Designing a minibinder against a glyoxalase-family protein

Our target is a glyoxalase/fosfomycin resistance/dioxygenase domain-containing protein from Actinomycetes, or possibly one domain of it.

Here is the target sequence: MAQKETMQRFTPMLYVKSSYEAVAFYQEVFGVEEIAERTMLLSQVPGMEQVPGAEHVVVYSKLQFADGSGLNVAELSDEGVYAKDGGAVVGNNIHVGLQHTDTAVQKAEFDRLAEGGTVMEPLEEKFWGTVFGIVQDRYGVIWESNCYLKQG

And here is our starting binder, 66 residues long: SLTEKEKREAIKELAKLGYKKAEEKRKENGGKDMMKVAKVLISYASLILFVFGPSVKELIEIMEEV

Predicted structure:
């Protein structure tokens, strides 16, 4: 019996450039798939079909993980609802937290996120008993990764 | 809580607004830079998908009515 979607209280919305490639990248990194019926490309927007590159611009996507958490990924925009003075800015004060139970999975994901990005804190065992690291990926998203070494 | 009919009507009104704002942007740009125009619609469609959670098929159908 299919499980009904549970409403998530926290839904990270990642606004990135090169959104089409970013969705593919995150699917590969995290081993998850977009929810096809909730993923919209610009080419599917009536009236926008002939805009150059429309097949490679993500209006909205939802990547859902096995534990029911998810990520939304969309093209960075500074127009309409999201208009911003001075355009869009990639900041450094918000990190997306990743909690792991398997250090091998943690390392595989961290290393992939680091490709084309910047390791801000190397992934290694810390004095407080976790493997912890921080990486900004090639799309500017900052991931804060943690894995407990002792299962409680 | 919204009924399905009320949700659909809200989506349609937001979609209409999005197309209106996109047309305003197109006129401001003299028909240049259609990606800027598209980004207006992107913002409204993304908002609708987040707020109301329609399927993409449902959203496309509503937008085609506008």
């Amino acid at each position: 019996m299919a499980q009904k979607e549970t409403m998530q209280r926290f839904t990270p919305m990642l606004y990135v450039k090169s959104s089409y490639e970013a969705v593919a990248f995150y699917q590969e990194v995290f081993g998850v798939e977009e929810i096809a019926e909730r993923t919209m490309l610009l080419s599917q927007v009536p009236g926008m079909e002939q805009v150059p590159g429309a097949e490679h611009v993500v209006v909205y996507s939802k990547l859902q993980f096995a534990d029911g958490s998810g990520l939304n990924v969309a093209e960075l925009s500074d127009e309409g609802v999201y208009a911003k003075d001075g355009g869009a800015v990639v900041g450094n004060n918000i990190h997306v937290g990743l909690q792991h139970t398997d250090t091998a999975v943690q390392k595989a994901e961290f290393d992939r996120l680091a490709e084309g990005g910047t390791v801000m804190e190397p992934l290694e065992e810390k004095f407080w008993g976790t493997v912890f690291g921080i990486v900004q990926d090639r799309y500017g998203v900052i991931w804060e990764s943690n894995c407990y070494l002792k299962q409680g | 809580s919204l009924t399905e009919k009320e949700k659909r009507e809200a989506i349609k009104e937001l979609a209409k607004l999005g197309y209106k704002k996109a047309e305003e942007k197109r006129k401001e740009n003299g028909g240049k830079d259609m990606m800027k125009v598209a980004k207006v619609l992107i913002s409204y469609a993304s908002l609708i998908l987040f707020v109301f959670g329609p399927s993409v098929k449902e959203l496309i159908e509503i937008m085609e009515e506008v």

The site on the target combines a largely greasy stretch from Met40 to Met48, strand residues such as Met13 and Tyr60, and a loop from Ser77 to Tyr82 that carries the acidic Glu79. The binder lays its second helix across this surface, with its first and third helices touching the edges. Every structure and binding effect we discuss is computed, not measured.

1. We begin with Lys7Arg and Gly18Ala, which seem to leave predicted affinity intact. Both lie in the binder's first helix, and neither position makes a lasting contact with the target, before or after. Arginine keeps the charge and alanine generally suits a helix, but no benefit shows here. The starting design remains the current lead.

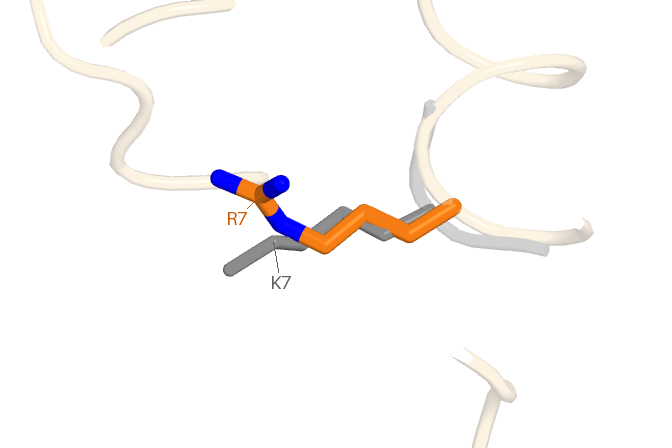
The Lys7Arg substitution, with no target residue near enough to draw; in close-ups the old side chain is gray, the new one orange and the target's residues blue. Only one of the repeated predictions is pictured each time, with dashes for its possible hydrogen bonds; the description keeps to bonds found in a majority of the models.

2. The variant with Lys36Leu and Leu41Phe is one to drop, as it is predicted to bind worse. In the second helix, Phe41 meets the same target residues as the leucine did, Val45 and Met48, while Leu36 settles against the target's Glu79. Contacts even appear elsewhere, so lost contact is no explanation. Putting a greasy group beside an acid may be part of the cost.

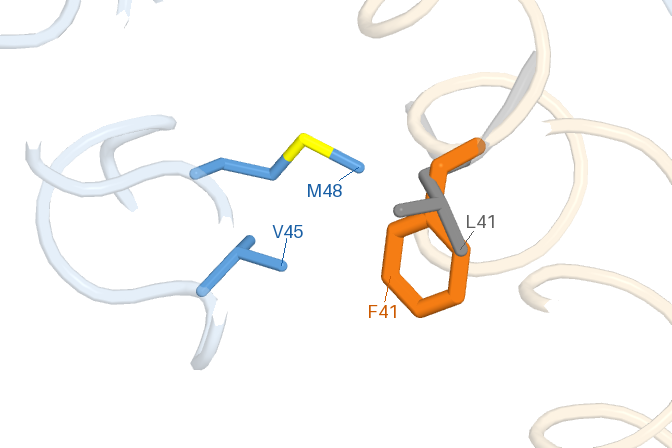
Leu41Phe with the target's Val45 and Met48.

3. With Lys36Arg and Ile60Val, the modelled complex holds about as tightly as the current lead. Arg36 forms a salt bridge with the target's Glu79, which the lysine only grazed. In the third helix, position 60 stays at the fringe of the target's Met40, Gln44 and Pro46. The new bridge brings no net gain, perhaps because exposed charges are already well served by water.

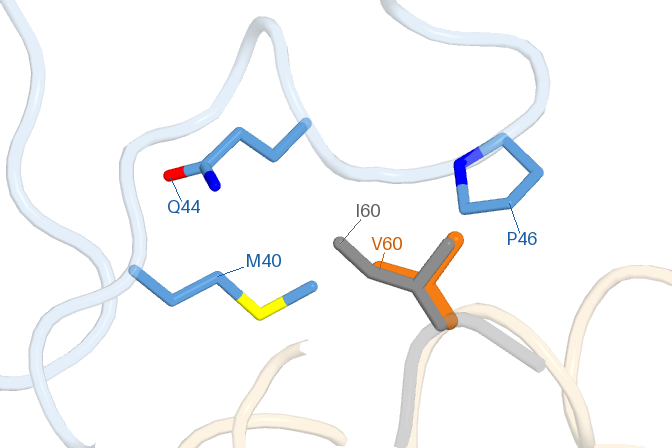
Ile60Val with the target's Met40, Gln44 and Pro46.

4. Lys36Gly with Lys39Gln seems to diminish predicted affinity sharply. Gln39 stays against the target's Ser77 and Glu79 and adds hydrogen bonds to the backbone of Asp78 and Glu79, but the binder's Leu47 loses the target's Val81. We have removed two positive charges beside an acidic loop and put a flexible glycine into a helix, and either could outweigh the new bonds.

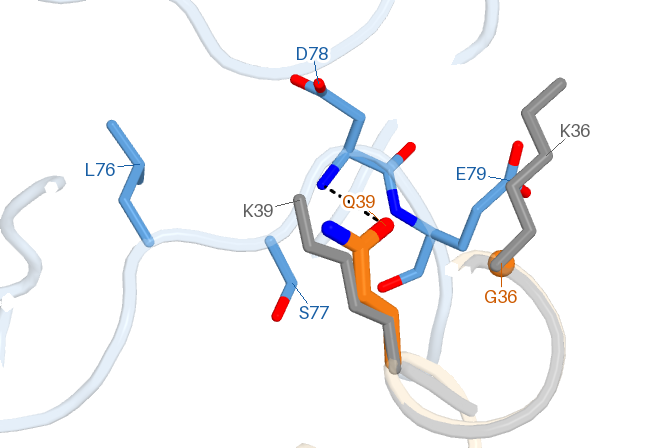
Lys39Gln and Lys36Gly with the target's Leu76, Ser77, Asp78 and Glu79.

5. The Tyr19Gln and Lys39Ile variant is dropped, with far worse predicted binding. In the current lead, Tyr19 reaches from the first helix to rest on the target's Pro46 and hydrogen bond to its backbone, while Lys39 lies along Ser77 and Glu79. The variant cannot be placed reliably on the target, so we cannot say what the new side chains do.

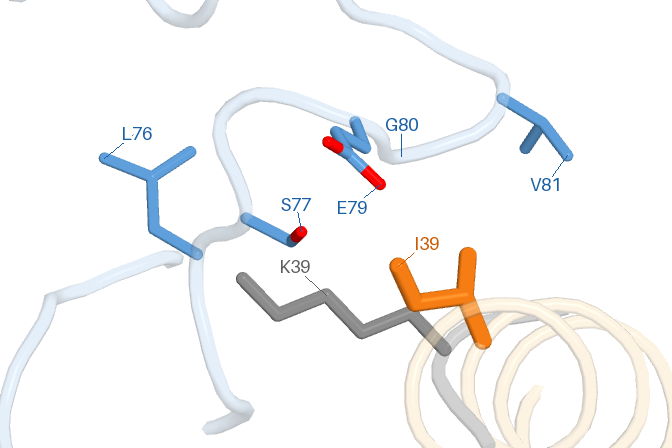
Lys39Ile with the target's loop from Leu76 to Val81.

6. The complex carrying Tyr44Gln and Phe50Val is predicted to be less tight than the current lead. Val50 keeps the phenylalanine's contact with the target's Met13 and adds Tyr60. Gln44, however, gives up the tyrosine's contact with the target's Val81, and the neighbouring binder residue Ser43 loses its hydrogen bond to that valine's backbone. A looser hold on this loop is a plausible cause.

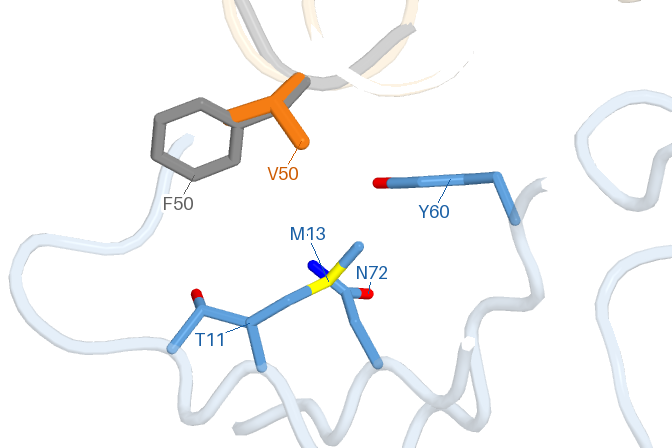
Phe50Val with the target's Thr11, Met13, Tyr60 and Asn72.

7. Val51Ala with Glu64Lys seems to enhance predicted affinity. The binder's position 51, late in the second helix, has no lasting target contact with either side chain. Position 64, in the third helix, rests on the target's Pro46 before and after. The contacts therefore do not explain the gain, though trading an acid for a base may suit a site with several acidic residues. We carry both substitutions forward in the current lead.

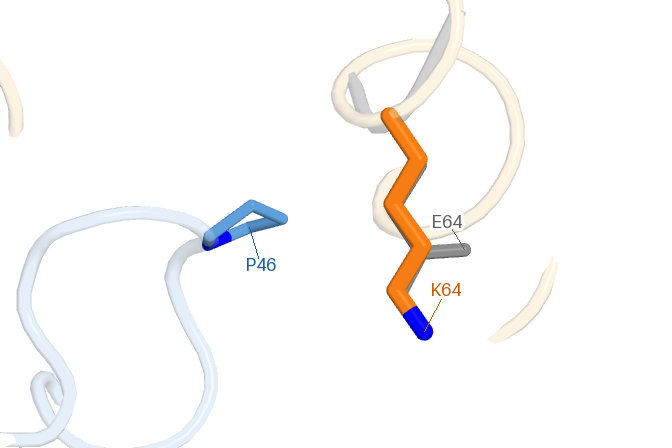
Glu64Lys with the target's Pro46.

8. The Lys25His and Lys39Leu variant is predicted to bind worse, and we set it aside. Lys25, in the first helix, forms a salt bridge with the target's Glu79, which the shorter, mostly neutral histidine hardly reaches. Leu39 lies against Ser77 and Glu79 but lacks the backbone hydrogen bond that Lys39 makes to Ser77. Again, taking positive charge away from this loop may be the cost.

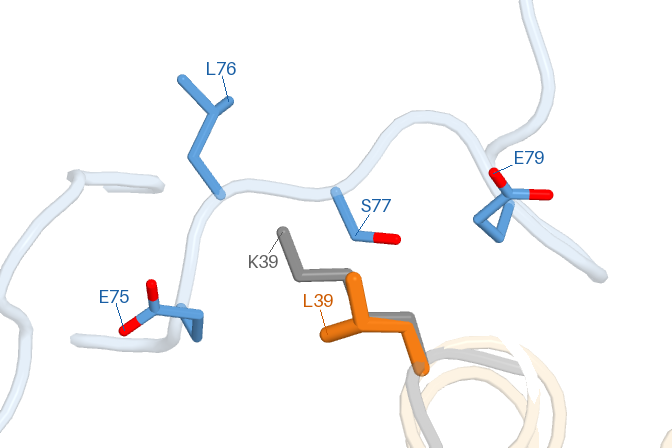
Lys39Leu with the target's Glu75, Leu76, Ser77 and Glu79.

9. With Lys39Gln and Ser55Leu, the modelled complex binds less tightly than the current lead. Gln39 trades the hydrogen bond to the target's Ser77 for one to the backbone of Asp78. Leu55, in the loop before the binder's third helix, only brushes the target's Glu37 and Arg38. Glutamine has now appeared twice at position 39 without success, which suggests that hydrogen bonding does not replace the charge.

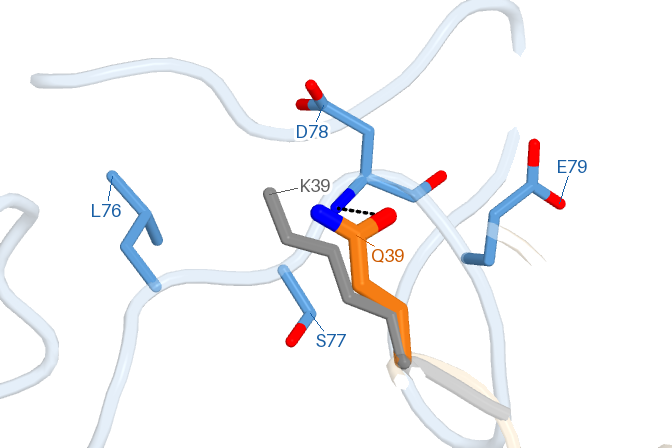
Lys39Gln with the target's Leu76, Ser77, Asp78 and Glu79.

10. Val40Pro with Lys64Met seems to lower computed affinity. Pro40 sits closer against the target's Glu79 than the valine did, and Met64 keeps the contact with Pro46. But the binder's Ser43 no longer nestles against the target's Val81 and Tyr82. Proline lacks the amide hydrogen a helix needs and may distort this stretch; the lost charge at position 64 could also matter.

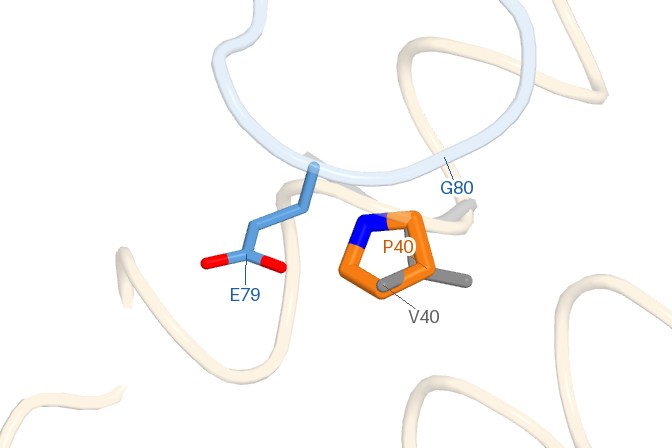
Val40Pro with the target's Glu79 and Gly80.

11. The Ser43Tyr and Ala45Tyr variant is another to discard, with weaker predicted binding. Tyr45 does reach the target's Met40, Val45 and Pro46. Tyr43, though, moves toward Ser77 and Glu79, abandoning Val81, Tyr82 and the serine's hydrogen bond. The binder's Lys25 also loses its salt bridge, and its Tyr44 leaves Val81. Two large rings in place of small side chains probably crowd the second helix out of position.

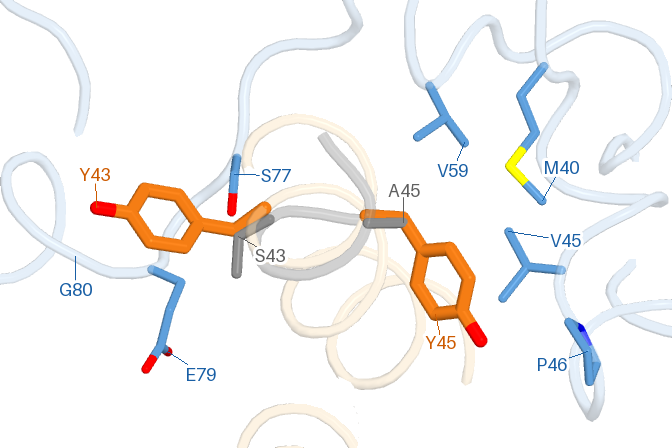
Ser43Tyr and Ala45Tyr with target residues including Met40, Val45, Pro46, Ser77, Glu79 and Gly80.

12. The complex with Tyr19Trp and Tyr44Leu is predicted to be far less tight than the current lead. Trp19 still touches the target's Pro46 but loses the hydrogen bond to its backbone. Leu44, like glutamine earlier, fails to hold the target's Val81. The binder's Met35 also slips off the target's Leu42. The two tyrosines seem to offer reach and bonding that other hydrophobic residues need not supply.

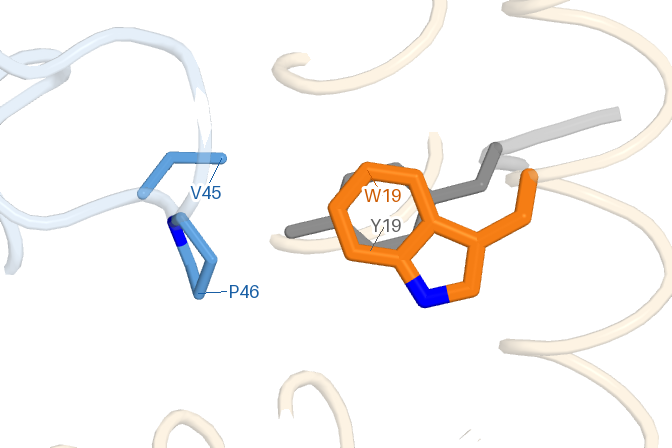
Tyr19Trp with the target's Val45 and Pro46.

13. Val40Ile with Phe50Asn seems to leave predicted affinity where it is. Ile40 makes fuller contact with the target's Glu79 and Gly80. Asn50 gives up the phenylalanine's contact with the target's Met13 and instead hydrogen bonds to Tyr60 and Asn72. This patch evidently has room for a polar partner as well as a greasy one, but we keep the current lead.

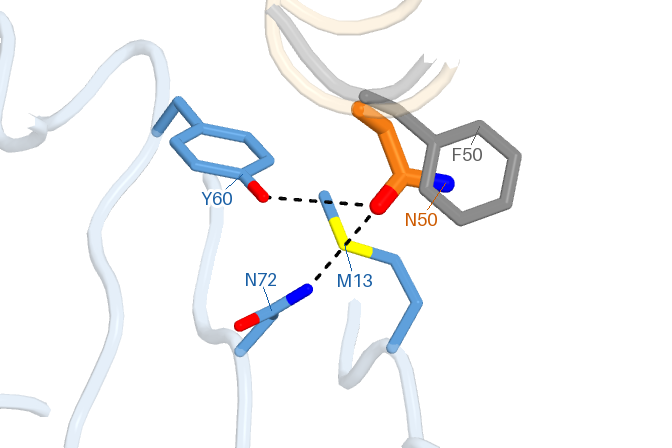
Phe50Asn with the target's Met13, Tyr60 and Asn72.

14. The Ile42Met and Phe50Asn variant is a keeper, predicted to bind better. In the middle of the second helix, Met42 retains the target's Leu42 and Val59 and extends to Glu75. Asn50 leans on the target's Tyr60, this time without hydrogen bonds. The binder's Met34 and Met35 gain the target's Val51, and Met35 also meets Gly53. Flexible methionine may let the helix seat better, although this step does not isolate it. Both substitutions join the current lead.

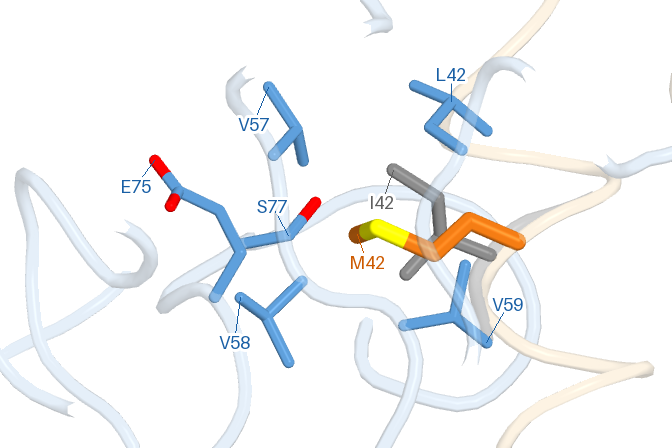
Ile42Met with the target's Leu42, Val57, Val58, Val59, Glu75 and Ser77.

15. With Ala38Lys and Leu47Phe, the modelled complex binds far less tightly than the current lead. Ala38, in the second helix, tucks among the target's Leu42, Met48 and Val51; lysine keeps only Leu42. The binder's Met34 and Met35 lose the target's Val51 too, while Phe47 simply retains the leucine's contact with Val81. A long, charged side chain probably fits poorly in that tight, greasy hollow.

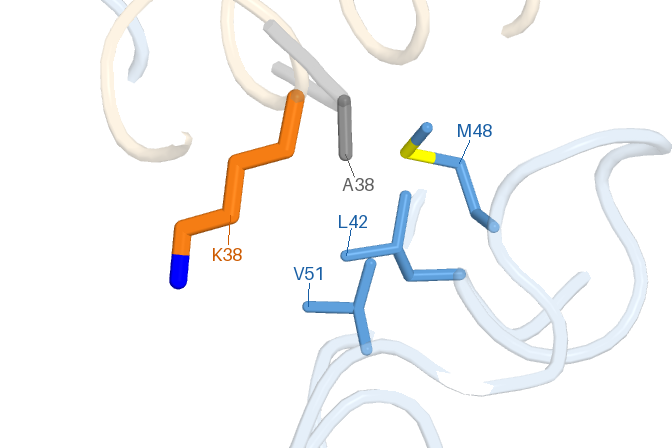
Ala38Lys with the target's Leu42, Met48 and Val51.

16. Ala38Phe with Val40Ala seems to cut predicted affinity severely. Phe38 touches the target's Leu42 and Val51 but loses Met48, and the binder's Met34 and Met35 are again dislodged. Ala40 remains as marginal as the valine was. Since phenylalanine is hydrophobic, we can infer that size, and not only charge, is the trouble at position 38.

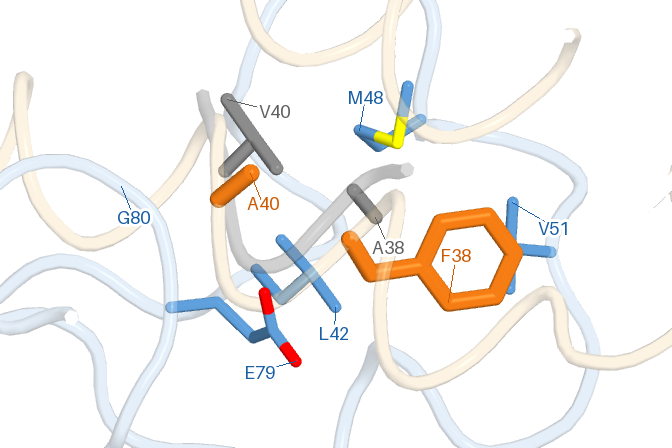
Ala38Phe and Val40Ala with the target's Leu42, Met48, Val51, Glu79 and Gly80.

17. The Val40Asn and Met42His variant is dropped, as its computed binding is much worse. Asn40 hydrogen bonds to the target's Glu79 and the backbone of Gly80, and His42 to the backbone of Val58. Yet histidine loses the target's Leu42, which both isoleucine and methionine touch. The new bonds probably fail to repay the lost hydrophobic contact and the cost of burying a polar ring.

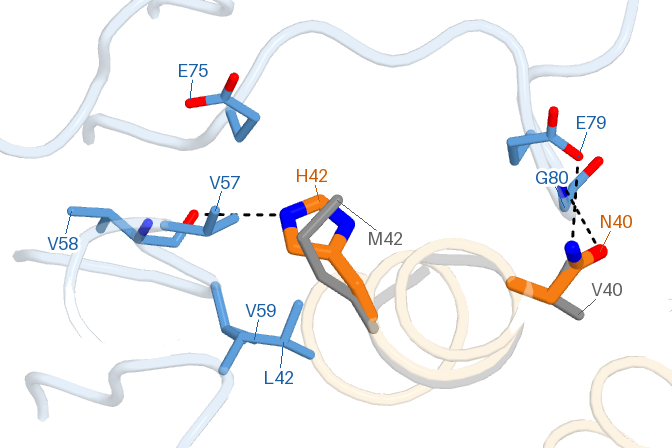
Met42His and Val40Asn with target residues including Leu42, Val58, Val59, Glu75, Glu79 and Gly80.

18. The complex bearing Tyr19Phe and Ser43Pro is predicted to hold less tightly than the current lead. Without its hydroxyl, residue 19 cannot bond to the backbone of the target's Pro46 and only skims it. Pro43 stays against the target's Val81 and Tyr82 but loses Gly80 and the bond to the Val81 backbone. Each substitution removes a hydroxyl, and proline may also strain the helix, so we cannot divide the blame.

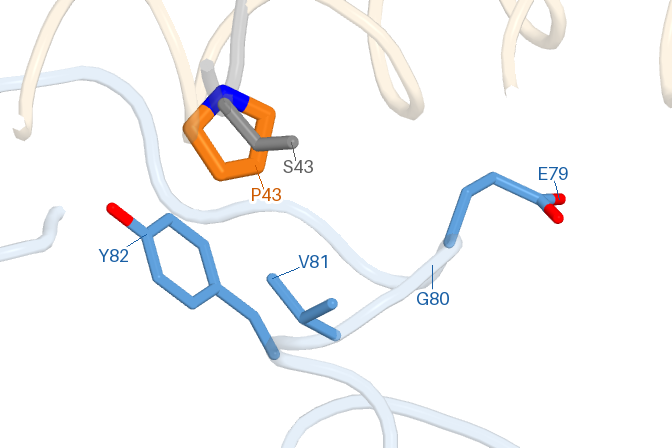
Ser43Pro with the target's Glu79, Gly80, Val81 and Tyr82.

19. Ala38Val with Lys39Tyr seems to diminish predicted affinity greatly. Val38 keeps the alanine's contacts, yet the binder's Met34 loses the target's Val51, and Met35 loses Leu42 and Gly53. Tyr39 leaves the target's Glu79 for Ser77. Even a modestly larger residue at position 38 may wedge the surfaces apart, though the lost lysine could contribute as well.

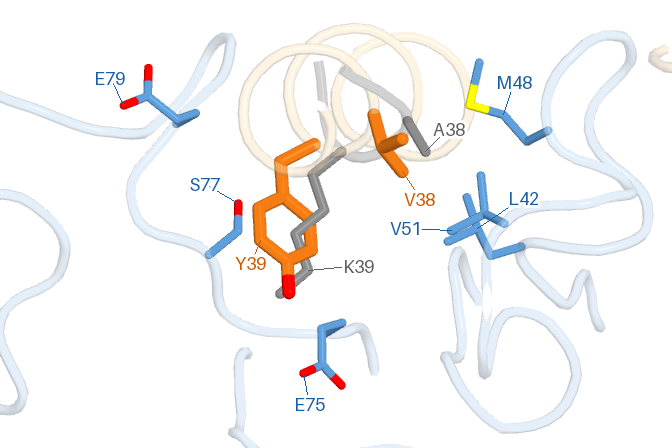
Ala38Val and Lys39Tyr with the target's Leu42, Met48, Val51, Glu75, Ser77 and Glu79.

Our best design is therefore the one from step 14, carrying Ile42Met, Phe50Asn, Val51Ala and Glu64Lys. Its interface is modelled with confidence, and it is predicted to bind better than the starting design.

Here is its sequence: SLTEKEKREAIKELAKLGYKKAEEKRKENGGKDMMKVAKVLMSYASLILNAFGPSVKELIEIMKEV

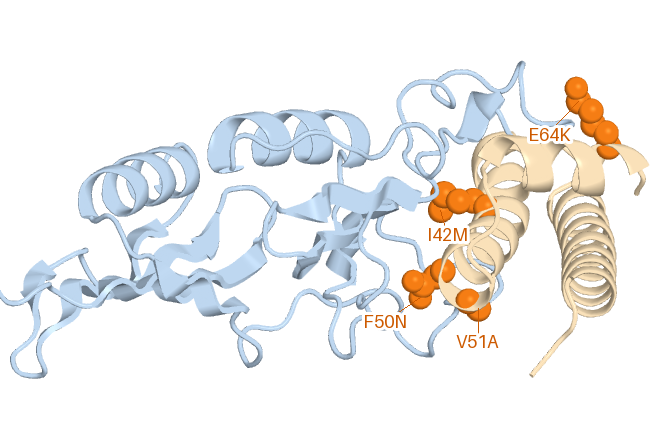
The whole final complex, with the target pale blue, the binder pale orange and the side chains that differ from the start as orange spheres.

So what does this target want? Substitutions came in pairs, so our reading of any one position is an inference. The predictions favor a close hydrophobic fit along the binder's second helix: a small alanine at 38, flanked by Met34, Met35 and Leu41, against the target's Leu42, Val45, Met48 and Val51, with a flexible, nonpolar methionine at 42 reaching Val59.

At the target's loop from Ser77 to Tyr82, they favor lysines at binder positions 25 and 39 near Glu79, a small hydrogen-bonding serine at 43 and a tyrosine at 44 against Val81. By the target's Pro46, they favor the binder's Tyr19 with its hydroxyl, and possibly a positive charge at 64. Binder position 50 accepts a polar asparagine. The binder's Ser46, Leu49, Pro54 and Val56 supply further hydrogen bonds to the target, but were never varied.

The predictions argue against enlarging position 38, putting a polar ring at 42, placing bulky rings at 43 and 45 together, introducing proline or glycine into the second helix, and stripping positive charge from beside Glu79. They favor preserving the snug hydrophobic fit over adding hydrogen bonds at its expense.